Mutations in a nanobody designed against a RelE/ParE family toxin

The target, a type II toxin-antitoxin system RelE/ParE family toxin from Alphaproteobacteria, has the sequence: MTRALKFRPAARRNVKRLAVFLGEAPESIADALIRKLENETDRLRRTPFIGRPLRDTPLREWITRYGRSAYVIRYTVSDKAVTIVRLWHGKENRPR

The starting nanobody (VHH), numbered sequentially along its chain, is: QVQLVESGGGSVQAGGSLRLSCAASGRTSSIKAMAWFRQAPGKERENVAVIYLQFDLTYYAESVKGRFTISRDNAKNTVYLQMNSLKPEDTAVYYCAAGARSSSSRSRPGYYNYWGQGTQVTVSS

The predicted pose of the binder on its target:
């Protein structure tokens, strides 16, 4: 059974913010970050339970590294879909 | 398995505008980026703009930033290139490309599996 991968608008805005912040970097570096995030979200689609559950919520979190930075992906899982809710740099304040 | 058809090319005076369209059909579900490339006579094909489909992120070559805008229509699998403030140096054949090859950057032709036939843009001074 193959779940769909969905993105909430907030998650898309989170990625746009990260890409804008990298806009002063060489294009190959920005492309590599976006590729990493694409691969990690597809990994969550295939193996959604590797992220830790957040207590008292339907949410899970997966932490991944790119270069010297950590990125947190917050998502939900249903029978039909993995939905990416938020994505942020690990040193940012956690959204509620 | 994916066909790309460009339209909207033509001739225009410097300072003018054109809008290119690229309609994608076929098995498009694996495509992660679409892009516009251009090739002037005697030059290598160069990236103009990229759209990352999963996140709706855009990238532009420095020579066109602020003048060109790539966009898409999610319902129609169609990508557009709005070209404003055109200059004679923008004269080229413009190609739409689509791909998902993981071994290359999306600004490089080698990323793209599928290419359109090209549409001529001519900017006269």
């Amino acid at each position: 059974m193959t779940r769909a991968l969905k993105f909430r608008p907030a998650a898309r805005r989170n990625v746009k913010r990260l890409a804008v912040f990298l806009g002063e970097a060489p294009e190959s570096i920005a492309d590599a970050l976006i590729r990493k995030l694409e691969n990690e979200t597809d990994r969550l689609r295939r193996t959604p339970f590797i992220g830790r559950p957040l207590r008292d919520t339907p949410l899970r979190e997966w932490i991944t590294r790119y270069g010297r930075s950590a990125y947190v992906i917050r998502y939900t899982v249903s029978d039909k879909a993995v939905t990416i809710v938020r994505l942020w740099h690990g040193k940012e304040n956690r959204p509620r | 398995q994916v066909q790309l058809v460009e339209s909207g090319g033509g001739s225009v005076q410097a300072g003018g505008s054109l809008r290119l369209s690229c309609a994608a059909s076929g098995r498009t579900s694996s495509i992660k980026a679409m892009a516009w490339f251009r090739q002037a006579p005697g030059k290598e094909r160069e990236n103009v703009a990229v759209i990352y489909l999963q996140f709706d992120l855009t990238y532009y070559a420095e020579s066109v930033k602020g003048r060109f805008t790539i966009s898409r229509d999610n319902a129609k699998n169609t990508v557009y290139l709005q070209m404003n403030s055109l200059k004679p140096e923008d004269t080229a054949v413009y190609y739409c490309a689509a791909g998902a090859r993981s071994s290359s950057s999306r600004s490089r032709p080698g990323y793209y599996n599928y290419w359109g036939q090209g549409t001529q843009v001519t900017v006269s001074s």

The site is largely helical. Target F7, V15, A19, I34 and L37 form a nonpolar patch that meets the binder's CDR2, while target E27, D31, R35 and E38 offer charged partners to CDR3. All structures and outcomes here are model predictions, not experimental results. Each trial is compared with the reference, the best design so far, initially the starting nanobody.

Trial 1. Under S105G, predicted binding to the target is far worse. S105 in CDR3 hydrogen-bonds to target E27, and the variant cannot be placed with confidence. Glycine removes the hydroxyl and may also loosen the loop.

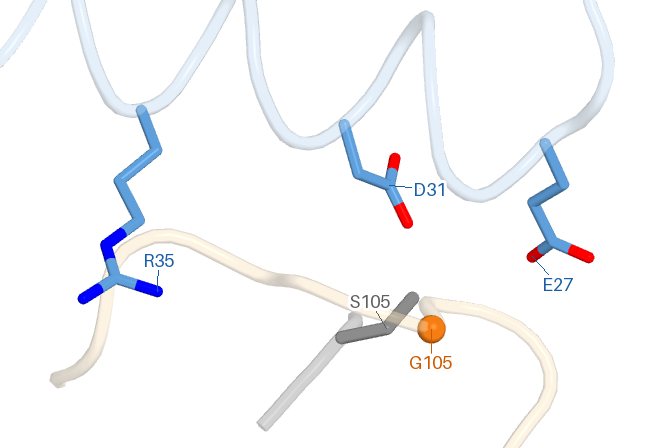
S105G near target E27, D31 and R35, with the old side chain gray, the new one orange and target residues blue. In every panel, a dashed line is a polar contact in that particular model; only those that persist from model to model count as bonds in the text.

Trial 2. With L57I and R106Y, the binder is predicted to hold the target less firmly. L57 in CDR2 packs against target V15, K16, A19 and I34, while R106 in CDR3 forms salt bridges with target D31 and E38. No reliable pose emerges, and either the altered branching or the lost charge could be responsible.

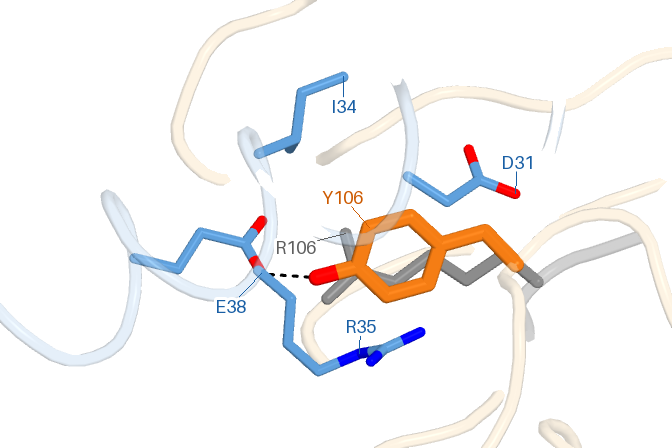
R106Y with target D31, I34, R35 and E38.

Trial 3. Versus the reference, R106L is predicted to bind far worse, and its placement is uncertain. Leucine, like tyrosine, cannot form salt bridges with target D31 and E38. Their attraction to arginine probably outweighs any repulsion from nearby target R35.

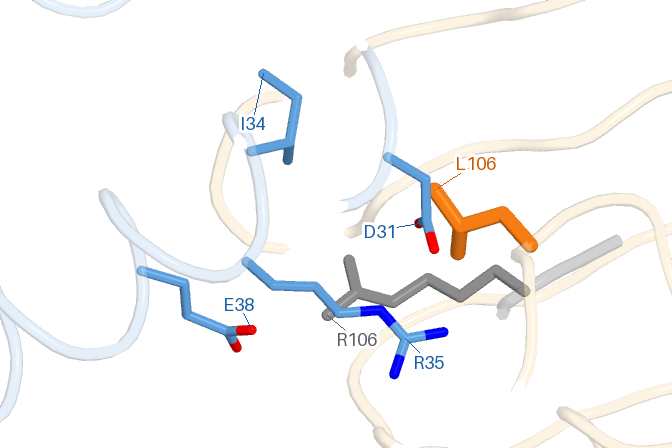
R106L with target D31, I34, R35 and E38.

Trial 4. Under F55L, modelled binding improves, and the variant becomes the reference. Leucine in CDR2 keeps phenylalanine's contacts with target F7, V15 and E38, gives up I34 and L37, and gains backbone hydrogen bonds with target R12 and E38. Binder Y52, Q54 and Y59 also gain contacts, although S102 and S104 lose their backbone bonds to target R35. The benefit may come from CDR2 settling differently.

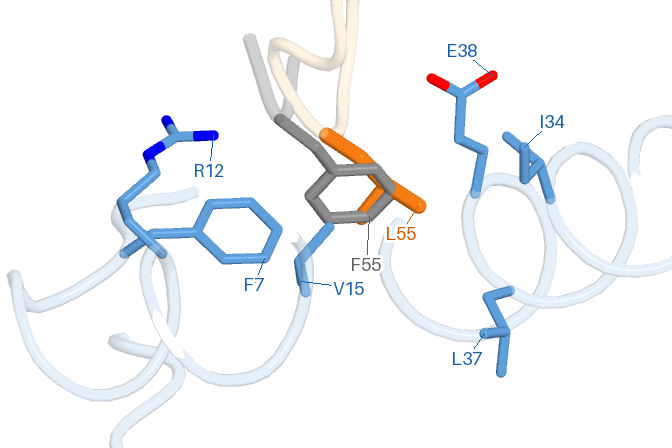
F55L amid target F7, R12, V15, I34, L37 and E38.

Trial 5. With L55D and S102N, the binder is expected to hold the target much less firmly, and no dependable pose results. S102 in CDR3 only grazes target R35, whereas L55 lies against target F7 and V15. Burying a charge there is a plausible cost, but the mutations are not separated.

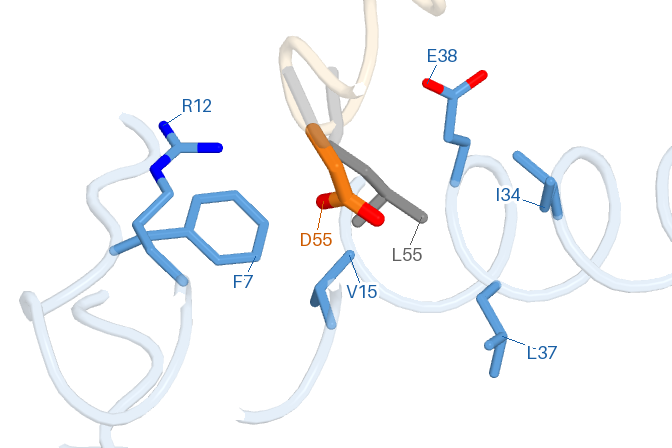
L55D laid onto the earlier design's pose, with target F7, R12, V15, I34, L37 and E38.

Trial 6. Versus the reference, K32V is predicted to bind far worse, with no trustworthy placement. K32 in CDR1 has only marginal contact with target E38 and N39, which does not explain so large a loss. Its charge or its effect on loop shape may matter.

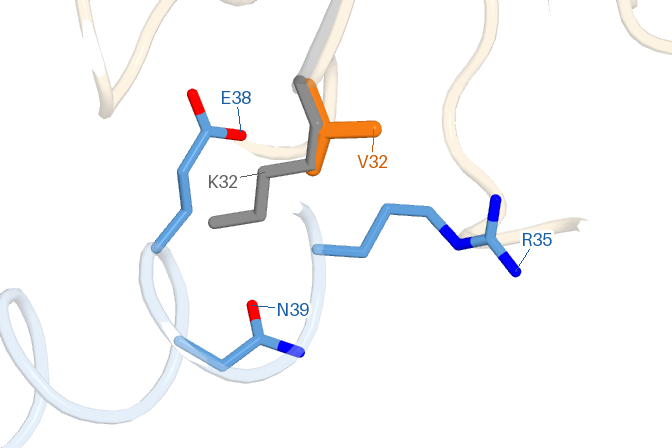
K32V laid onto the earlier design's pose, near target R35, E38 and N39.

Trial 7. Under L57Y, predicted binding is essentially unaffected, and the reference stands. Tyrosine retains leucine's packing on target A19 and I34 but leaves V15. Binder Q54 gains contact with target F7, while backbone bonds from Q54 to target E38 and from L55 to target R12 disappear. Gains and losses appear to cancel.

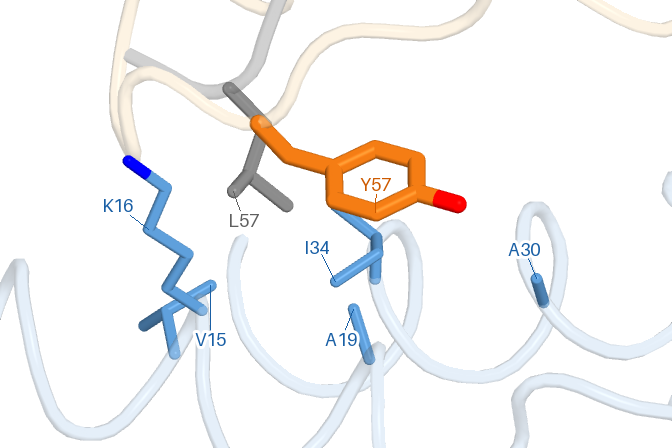
L57Y with target V15, K16, A19, A30 and I34.

Trial 8. With R101W, the binder holds the target less firmly in the prediction. Tryptophan in CDR3 rests against target R35, which arginine only brushes, but binder S107 loses its backbone hydrogen bond to target E27. The bulky ring may disturb the loop more than its packing repays.

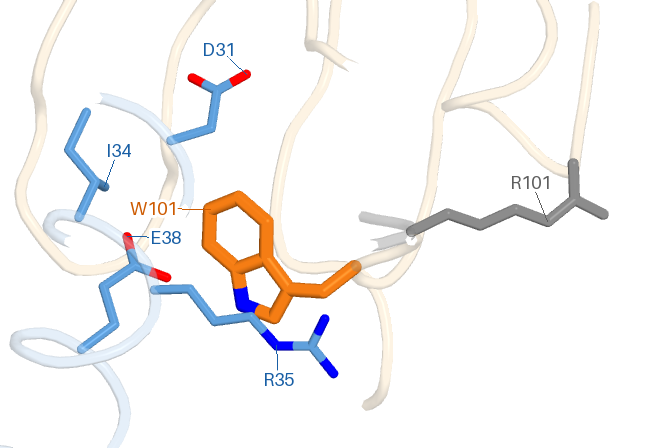
R101W near target D31, I34, R35 and E38.

Trial 9. Versus the reference, Y52F with L55S is computed to bind far worse and yields no reliable pose. Phenylalanine lacks the hydroxyl with which Y52 in CDR2 bonds to target D31. Serine offers little nonpolar surface where L55 covers target F7 and V15. Either loss could contribute.

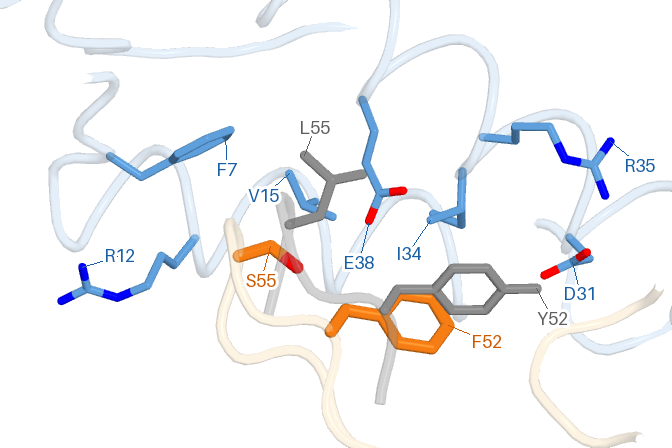
Y52F and L55S with target F7, R12, V15, D31, I34, R35 and E38.

Trial 10. Under L55E, predicted binding is far worse, and the pose is uncertain. Glutamate would bring a negative charge to where leucine meets nonpolar target F7 and V15 and acidic E38. This single mutation supports the inference that position 55 needs a hydrophobic side chain.

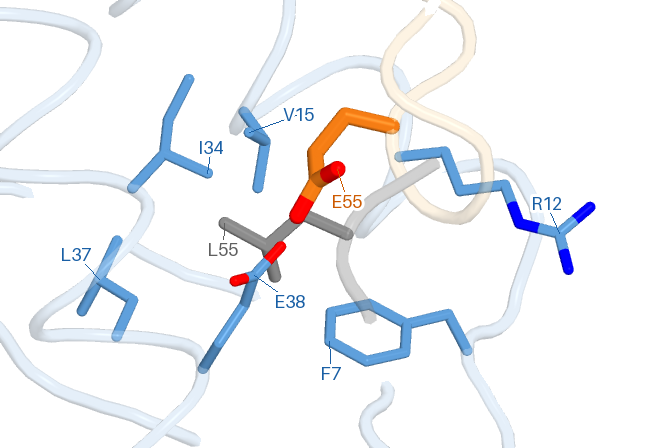
L55E amid target F7, R12, V15, I34, L37 and E38.

Trial 11. With Q54M and S105G, the binder is predicted to hold the target less firmly. Methionine in CDR2 still touches target E38, but loses glutamine's backbone bond to it and its packing on target L5. Glycine forfeits the hydrogen bond to target E27 and the packing on E27 and S28. This agrees with trial 1, although methionine's share is unknown.

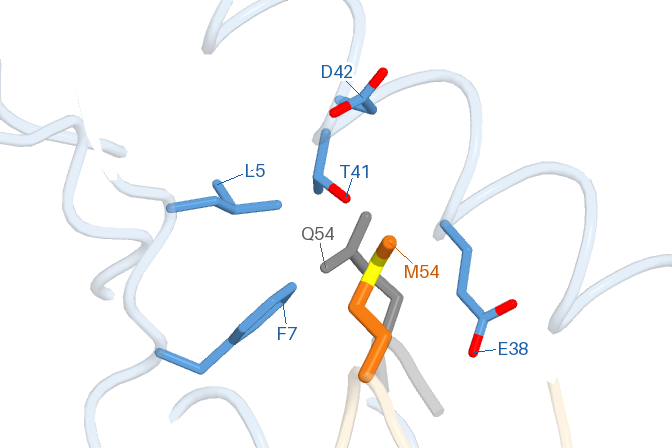
Q54M with target L5, F7, E38, T41 and D42.

Trial 12. Versus the reference, D56E is predicted to bind better and is carried forward alongside F55L. Aspartate in CDR2 scarcely reaches target R12, whereas glutamate packs against it and forms a salt bridge. The extra methylene probably supplies the necessary reach.

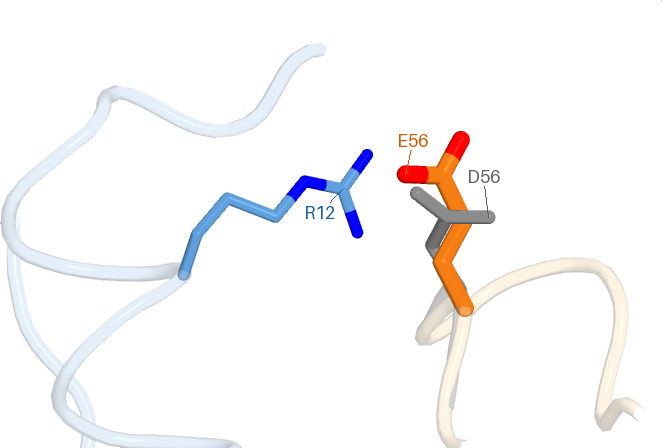
D56E beside target R12.

Trial 13. Under Q54I and L55F, modelled binding is better, making this variant the reference. Isoleucine trades contact with target L5 for F7. The restored phenylalanine keeps leucine's contacts and adds target L37, T41 and L87. Both positions retain backbone bonds with target R12 and E38. Binder K32 gains a salt bridge to target D42, while Y59 leaves target I34. Fuller nonpolar packing may explain the gain, but neither mutation can be credited alone. Given trial 4, the preferred residue at 55 seems to depend on its neighbors.

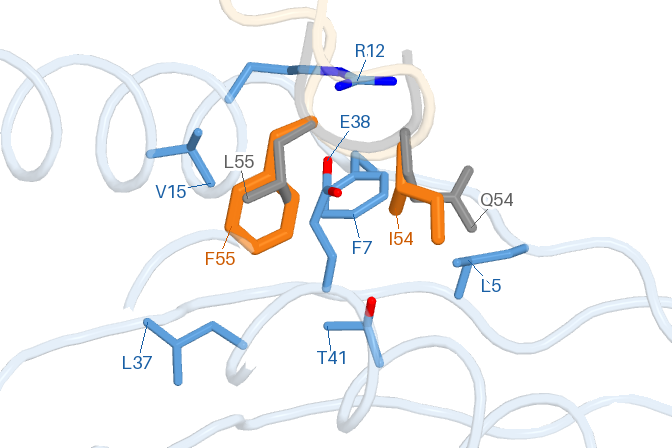
Q54I and L55F with target L5, F7, R12, V15, L37, E38 and T41.

Trial 14. With F55Y, the binder is expected to hold the target much less firmly. The pose shifts: tyrosine hydrogen-bonds to target E38 but loses contact with target L37, T41 and L87, and the salt bridge from binder K32 to target D42 breaks. The added hydroxyl probably cannot fit where the phenyl ring sits.

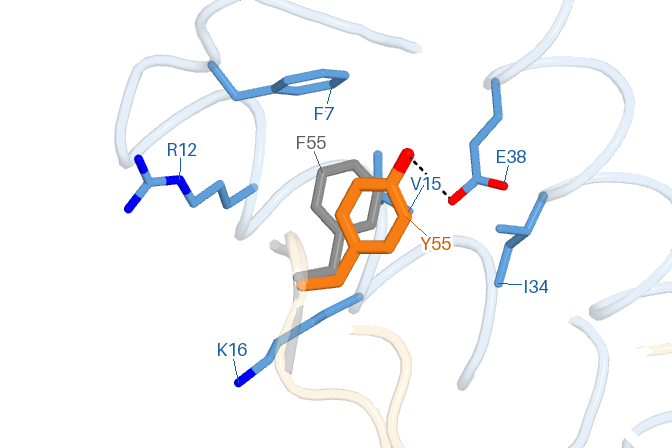
F55Y, with the old binder laid onto the new pose, near target F7, R12, V15, K16, I34 and E38.

Trial 15. Versus the reference, Y52L with F55L is predicted to bind far worse. L52 loses the hydrogen bond to target D31 and only skims target I34 and E38. L55 no longer reaches target V15, L37, T41 or L87, and binder I54 and K32 also lose contacts. Since leucine at 55 is tolerated earlier, Y52L is a suspect, but it is not tested alone.

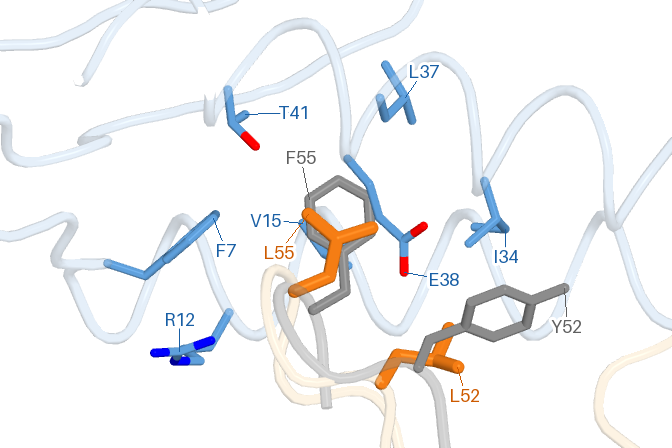
Y52L and F55L with target F7, R12, V15, I34, L37, E38 and T41.

Trial 16. Under L57M and S102Y, predicted binding is far worse, with no dependable pose. Flexible methionine replaces a leucine seated on target V15, K16, A19 and I34, and a large ring replaces a serine that hardly meets target R35. The earlier tolerance of tyrosine at 57 hints at crowding at 102, but the cause remains unresolved.

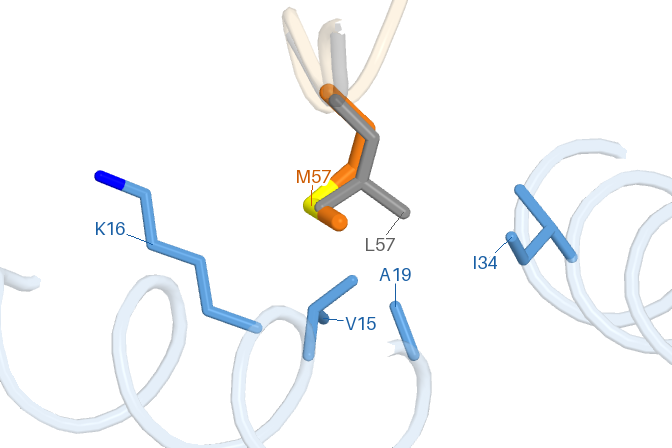
L57M with target V15, K16, A19 and I34.

The best design is that of trial 13, which differs from the start by Q54I and D56E. It is predicted to bind far better than the start, with a confidently modelled interface. Its sequence is: QVQLVESGGGSVQAGGSLRLSCAASGRTSSIKAMAWFRQAPGKERENVAVIYLIFELTYYAESVKGRFTISRDNAKNTVYLQMNSLKPEDTAVYYCAAGARSSSSRSRPGYYNYWGQGTQVTVSS

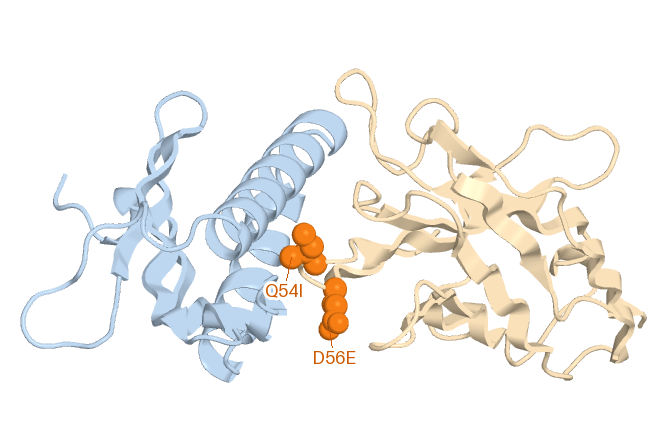
The final complex, with the target pale blue, the binder pale orange and side chains that differ from the start as orange spheres.

The predictions favor a hydrophobic CDR2 core with polar anchors around it. Binder I54 and F55 together cover target F7, with F55 extending to V15, L37 and L87, and their backbone bonds with target R12 and E38. Position 57 takes leucine, or equally tyrosine, against target A19 and I34. The favored anchors are glutamate at 56 for target R12, lysine at 32 for target D42, tyrosine at 52 and arginine at 106 for target D31, and serines at 105 and 107 for target E27. The predictions argue against charge or a hydroxyl at 55, glycine at 105, valine at 32, tryptophan at 101 and uncharged replacements for R106. Replacing Y52 or S102 also fares poorly, though only paired mutations test this.